# Editing a nanobody against a bacterial nucleotidyl transferase domain protein

The target was a bacterial polymerase nucleotidyl transferase domain-containing protein, and the binder was a 122-residue nanobody (VHH).

Target sequence: MNKVYILKFLKDHKKELKENFGLVRIGLFGSYAKDMANDESDIDIYVEFKDKNFKNIAGLWNYLEEQFSKKVDLFYIHKNMRKSLKNNIEKEVIYG

Starting binder: QVQLQESGGGLVQPGGSLRLSCAASGFIFSDEEWSWVRQAPGEGREWVSSISGDGRFKYYADSVKGRFTIARDNVKNTLYLLMDSLKSDDTAVYYCAKLSIDPLGGRPERYWGQGTQVTVSS

In the starting complex, F54 on a target helix was surrounded by binder residues E33 and S35 (CDR1), V37 and W47 (framework), and A97 and L99 (CDR3). The rest of CDR3 reached the target's helical residues W61, N62 and E65, its strand at L74 to Y76, and its loop residue H78. Numbering is sequential along each chain and follows no antibody scheme.

Each trial edited the parent, meaning the best design so far. All structures and outcomes here were computed, not measured.

## Trial 1: G to V at position 106

Changing G to V at position 106 was a predicted setback. In the parent, this CDR3 glycine formed a backbone hydrogen bond with target Y76, whereas the variant could not be placed reliably. A branched side chain may have hindered the loop's approach to the strand. Glycine stayed.

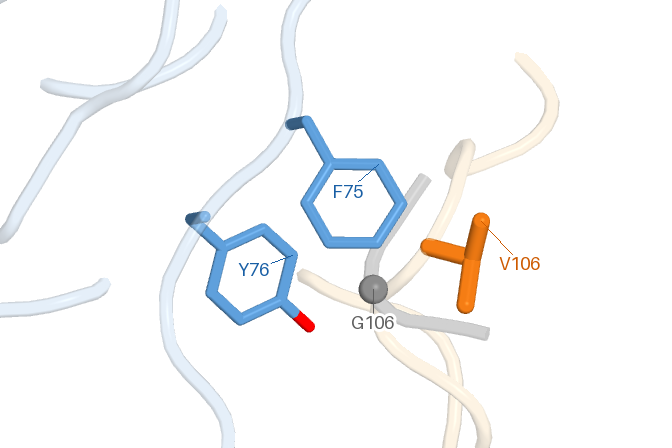
G to V at position 106, overlaid on the parent's pose, with the old residue gray, the new orange, and target F75 and Y76 blue. Only one of the repeated predictions is pictured each time, with dashes for its possible hydrogen bonds; the description keeps to bonds found in a majority of the models.

## Trial 2: G to T at position 105

Relative to the parent, G to T at position 105 gave a better predicted binder and was carried forward. Glycine had grazed target L85, and threonine only brushed target R82. Nearby in CDR3, however, the L104 backbone gained a hydrogen bond to target R82, and the G106 backbone switched partners from target Y76 to H78. The benefit probably came from reshaping the loop.

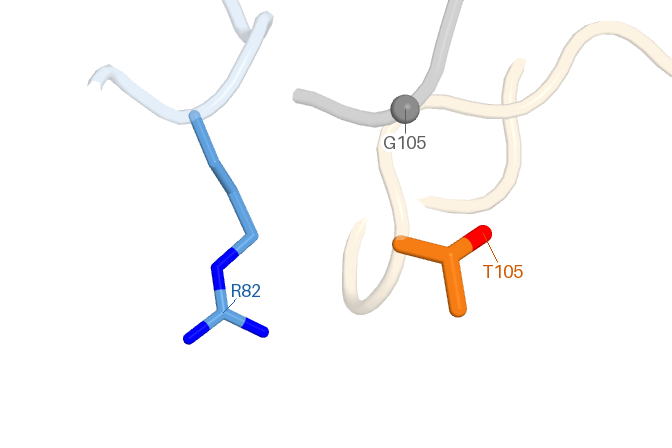
G to T at position 105 beside target R82, with the old binder overlaid on the new pose.

## Trial 3: I to T at position 101

Modelled target engagement fell with I to T at position 101, so isoleucine stayed. Either side chain at this CDR3 position rested against target H78, leaving the decline unexplained by the contacts. The smaller, more polar threonine may simply have buried less hydrophobic surface.

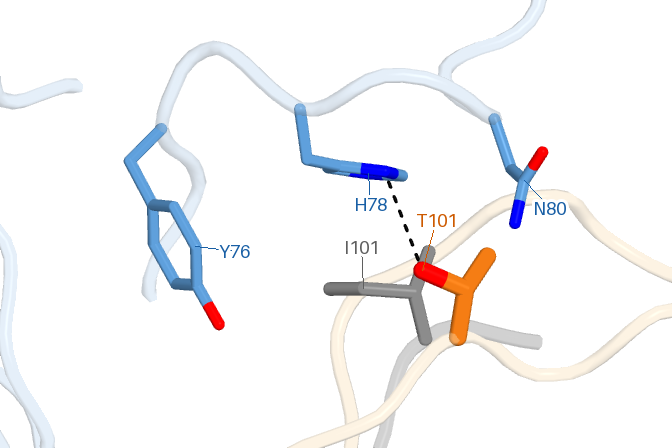
I to T at position 101, with target Y76, H78 and N80.

## Trial 4: E to Y at position 33

Changing E to Y at position 33 greatly weakened predicted affinity and was not kept. The CDR1 glutamate had lain against target F54 and hydrogen-bonded to its backbone. With tyrosine, no dependable binding arrangement emerged. A carboxylate is well suited to accepting a bond from a backbone amide, a geometry the bulky ring probably could not reproduce.

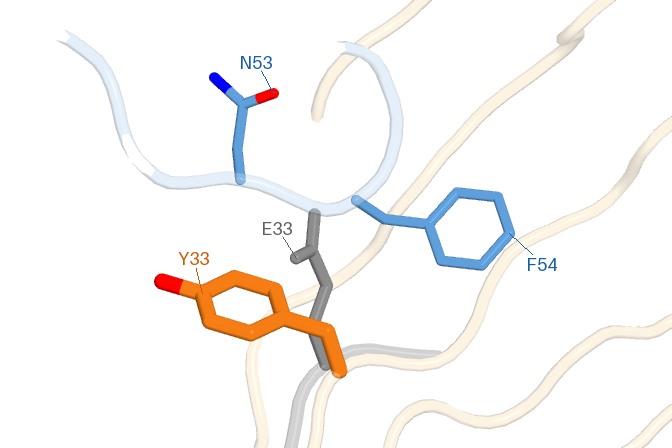
E to Y at position 33, overlaid on the parent's pose, with target N53 and F54.

## Trial 5: L to W at position 99

The edit L to W at position 99 was a large computed setback, and the parent stood. This CDR3 leucine had nestled against target F54 and I57, while the variant's placement was uncertain. Although both side chains are hydrophobic, tryptophan was probably too large for the space beside the helix.

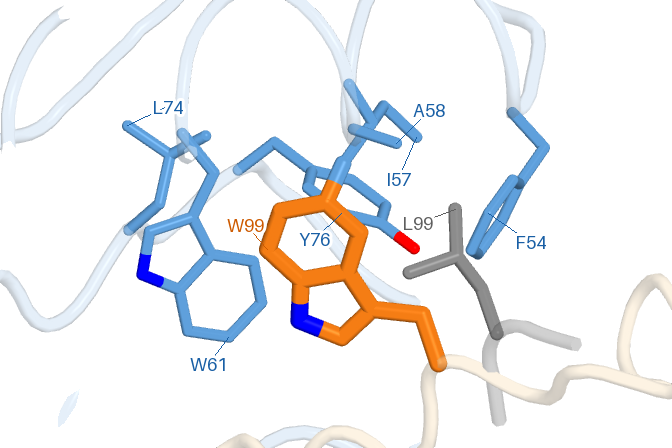
L to W at position 99, with target F54, I57, A58, W61, L74 and Y76.

## Trial 6: P to Y at position 108

Compared with the parent, P to Y at position 108 made a better predicted binder and was adopted. Proline in CDR3 had touched target W61 and Y76. Tyrosine kept these contacts, reached target I57, L74 and F75, and formed a backbone hydrogen bond with L74. Its ring plausibly filled the hydrophobic space between helix and strand, and unlike proline it has a backbone NH to donate.

Elsewhere, binder G106 returned from target H78 to Y76, and the hydrogen bonds from binder L104 to target R82 and binder R110 to target N62 were lost.

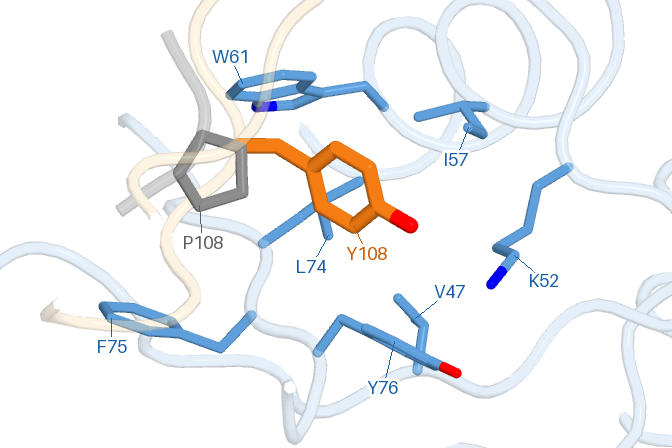
P to Y at position 108, with target residues including I57, W61, L74, F75 and Y76.

## Trial 7: R to K at position 107

With R to K at position 107, modelled engagement was comparable to the parent's, and arginine stayed. Both residues at this CDR3 position formed a salt bridge with target D73 and leaned on F75, close to the like charge of target K71. Lysine added packing against D73, and binder P103 met target H78, without a clear benefit. Either long, positive side chain seemed to serve.

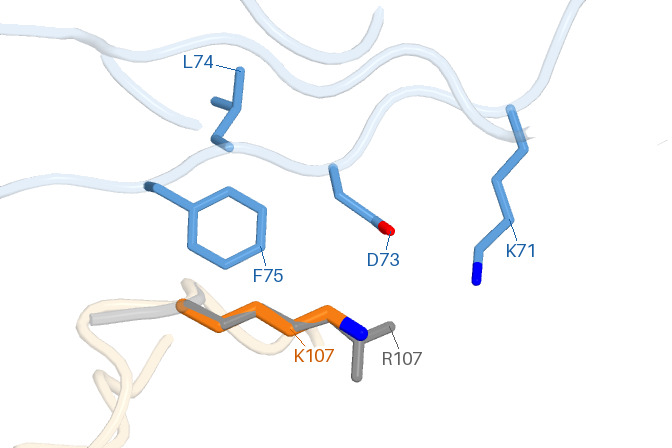
R to K at position 107, with target K71, D73, L74 and F75.

## Trial 8: L to I at position 99

Changing L to I at position 99 improved predicted affinity and gave the new parent. Leucine had contacted target F54, I57 and W61, and isoleucine exchanged W61 for A58. Binder Y108 also reached target V47, while binder W112 left target F54. Moving the branch closer to the backbone apparently improved the fit against the helix without adding bulk.

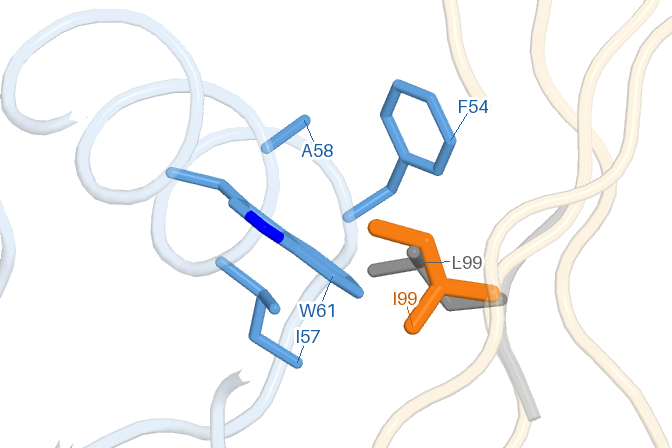
L to I at position 99, with target F54, I57, A58 and W61.

## Trial 9: S to W at position 50 and Y to M at position 108

Together, S to W at position 50 and Y to M at position 108 were a large predicted setback, and neither was kept. In CDR2, serine had only skimmed target F54, whereas tryptophan pressed against N53. Methionine preserved the backbone bond to target L74 but lost touch with V47, I57 and F75. Binder I101 gained contact with target K52. Crowding at 50, sparser packing at 108, or both could have been responsible.

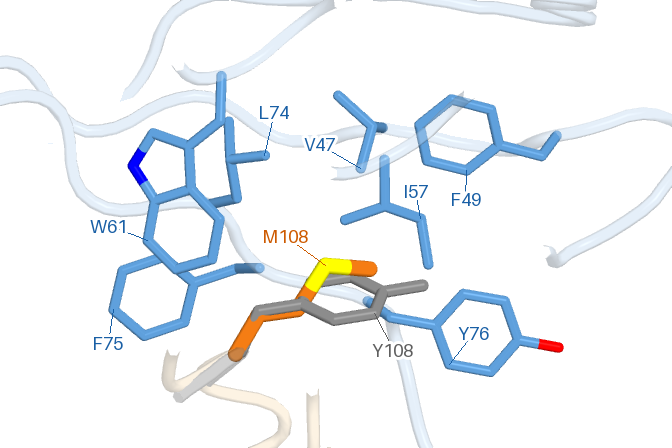
Y to M at position 108, with target residues including V47, I57, W61, L74 and F75.

## Trial 10: E to T at position 33

Relative to the parent, E to T at position 33 made a far poorer predicted binder and was dropped. Glutamate had contacted target N53 and F54 and bonded to the F54 backbone, but threonine scarcely reached F54. Taken with the tyrosine result, this suggested that the position needed glutamate's combination of reach and hydrogen bonding.

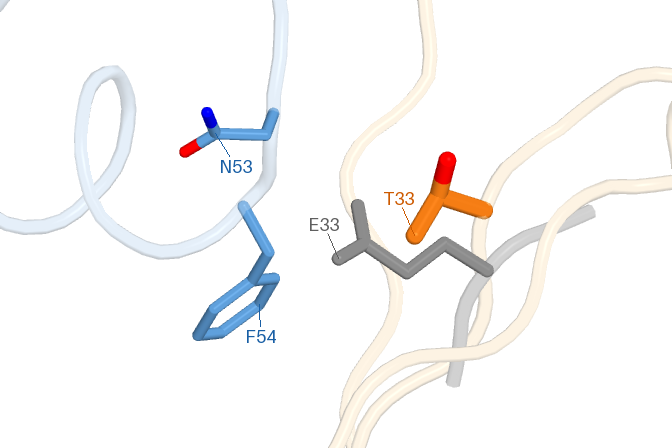
E to T at position 33, with target N53 and F54.

## Trial 11: S to R at position 35

Computed engagement dropped sharply with S to R at position 35, so this CDR1 serine stayed. Arginine still touched target F54, but binder V37 and W47 lost their contacts with that ring, and binder E33 parted from target N53. The long, charged side chain probably disrupted the pocket around F54.

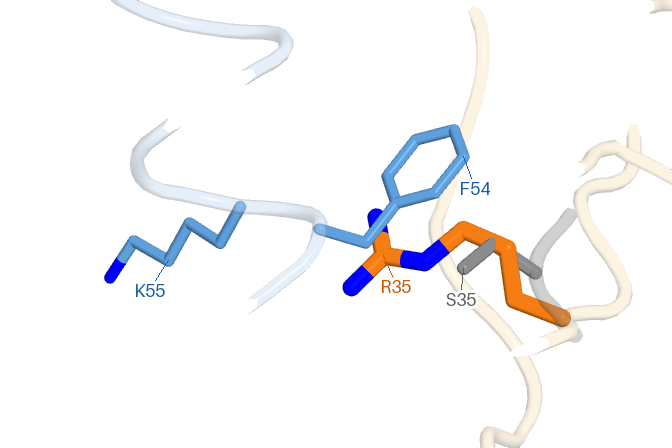
S to R at position 35, with target F54 and K55.

## Trial 12: W to M at position 34 and L to Y at position 104

Combining W to M at position 34 with L to Y at position 104 improved predicted affinity, and both were carried forward. Position 34, in CDR1, had no consistent target contact before or after. In CDR3, leucine had lightly touched target M81, R82 and L85, while tyrosine formed a backbone-to-backbone hydrogen bond with R82. Better seating of CDR3 or an internal adjustment around CDR1 might have helped, but neither edit was tested alone.

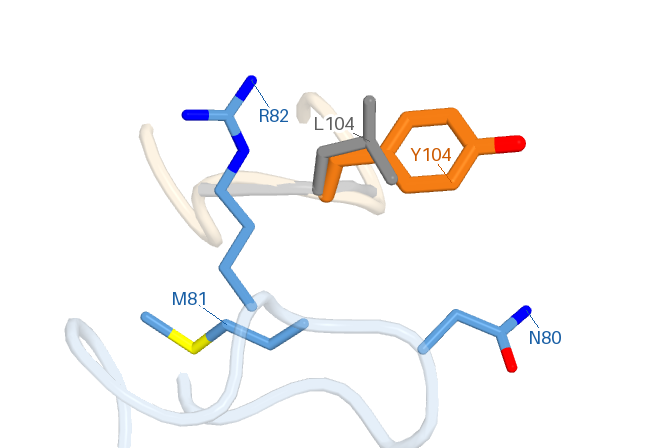
L to Y at position 104, with target N80, M81 and R82.

## Trial 13: R to Y at position 107 and R to N at position 110

The pair R to Y at position 107 and R to N at position 110 was a major computed setback, and both CDR3 arginines stayed. Their respective salt bridges to target D73 and E65 disappeared. Tyrosine contacted target F29, D73 and F75 and hydrogen-bonded to D44, while asparagine still touched target W61. The backbone bonds from binder P103 and Y104 to target M81 and R82 also went. Lost charge pairing was a plausible cause, though the cost could not be assigned to either edit.

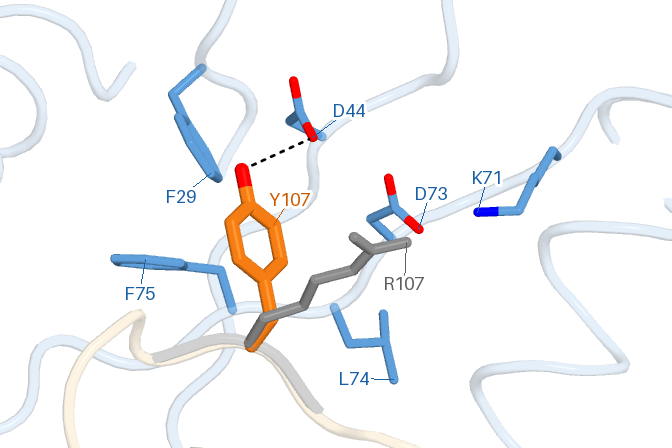
R to Y at position 107, with target residues including F29, D44, D73 and F75.

## Trial 14: Y to E at position 108

Against the parent, Y to E at position 108 gave a much poorer predicted binder and was discarded. Glutamate kept contact with target W61 and L74, including the backbone bond, and gained a salt bridge with target K52. It lost target V47, I57, F75 and Y76, however, and binder P103 left target H78. The new charge pair apparently could not replace a ring on this largely hydrophobic surface.

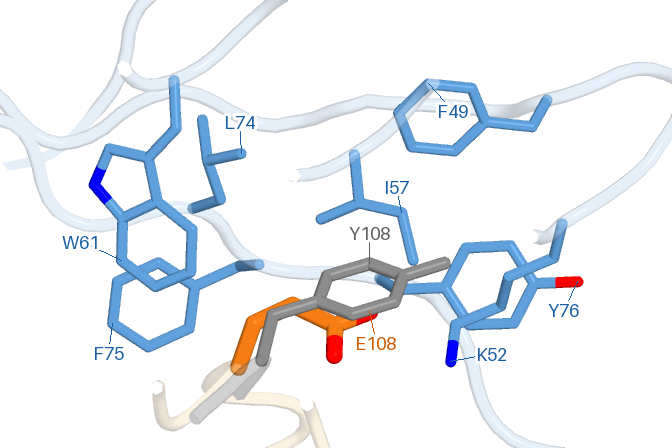
Y to E at position 108, with target residues including K52, I57, W61 and L74.

## Trial 15: G to D at position 106

Modelled engagement was reduced by G to D at position 106, and glycine was retained. Aspartate preserved the backbone bond to target Y76 and added a hydrogen bond to H78. However, binder P103 lost its packing with target H78 and its backbone bond to M81, and binder Y104 lost its bond to target R82. As with valine, adding a side chain here seemed to disturb the loop.

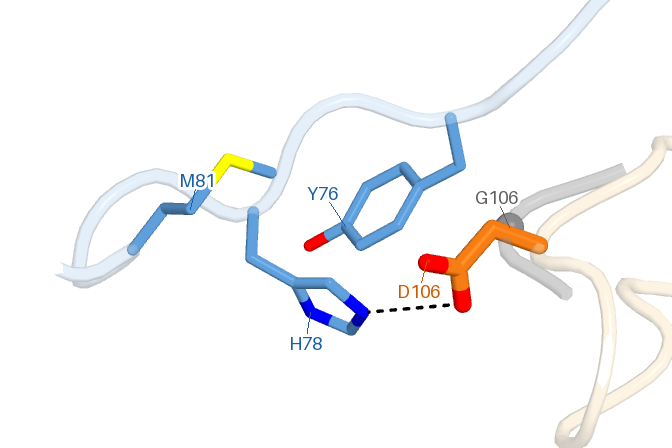
G to D at position 106, with target Y76, H78 and M81.

## Trial 16: I to T at position 99 and Y to T at position 104

Pairing I to T at position 99 with Y to T at position 104 left predicted affinity about the same, so the parent stood. Binder T99 held target F54 and I57 but not A58, binder T104 kept the backbone bond to target R82, and binder R110 regained its hydrogen bond to target N62. Threonine branches like isoleucine, and a backbone bond needs no ring, which may explain the tolerance. Opposing effects could also have cancelled.

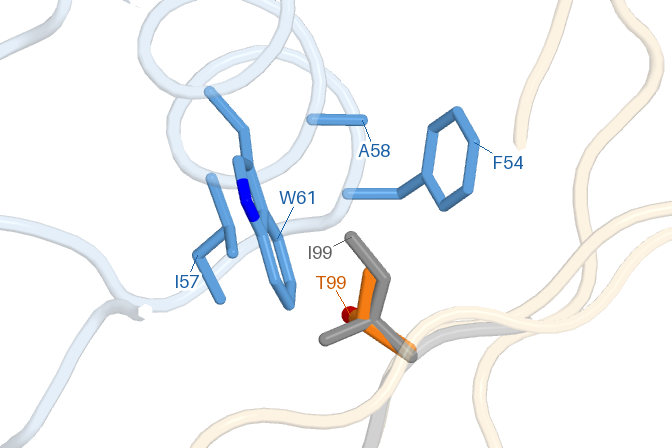
I to T at position 99, with target F54, I57, A58 and W61.

## Trial 17: S to Q at position 35

Changing S to Q at position 35 was a large predicted setback and was not kept. Glutamine touched target F54 as serine had, but binder E33 lost its contact with target N53 and its bond to the F54 backbone. Since neutral glutamine and charged arginine both fared badly, size was the likelier problem.

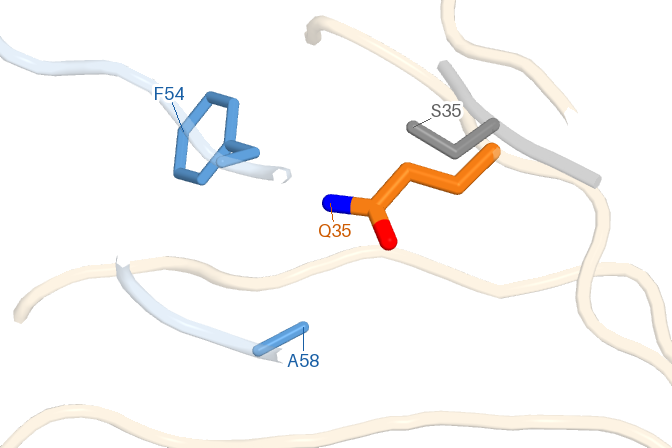
S to Q at position 35, with target F54 and A58.

## The final design

The best design came from trial 12 and was predicted to bind far better than the start. It carried W to M at position 34, L to I at position 99, L to Y at position 104, G to T at position 105 and P to Y at position 108.

Final binder: QVQLQESGGGLVQPGGSLRLSCAASGFIFSDEEMSWVRQAPGEGREWVSSISGDGRFKYYADSVKGRFTIARDNVKNTLYLLMDSLKSDDTAVYYCAKISIDPYTGRYERYWGQGTQVTVSS

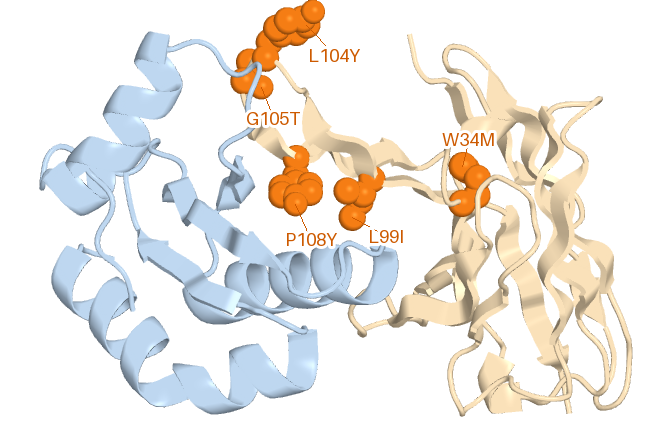
The whole final complex, with the target pale blue, the binder pale orange, and side chains that differ from the start as orange spheres.

## What this target wants from a binder

The predictions favored a snug pocket for target F54, lined by binder E33, S35, V37, W47, A97 and I99. Glutamate suited position 33, where it reached the target backbone, and small serine suited 35. At 99, a compact side chain branched near the backbone did best.

Along CDR3, they favored tyrosine at 108 to span the target's helix and strand, isoleucine over threonine at 101, threonine over glycine at 105, and glycine at 106. Position 104 bonded through its backbone and appeared more tolerant. Positive residues at 107 (arginine or lysine) and 110 paired with target D73 and E65.

The changes to avoid, by these predictions, were extra bulk at 35 or 99, a side chain at 106, replacing glutamate at 33, a negative charge at 108, and removing both positive charges together. A new hydrogen bond or salt bridge was no guarantee of better predicted binding when the surrounding packing was lost.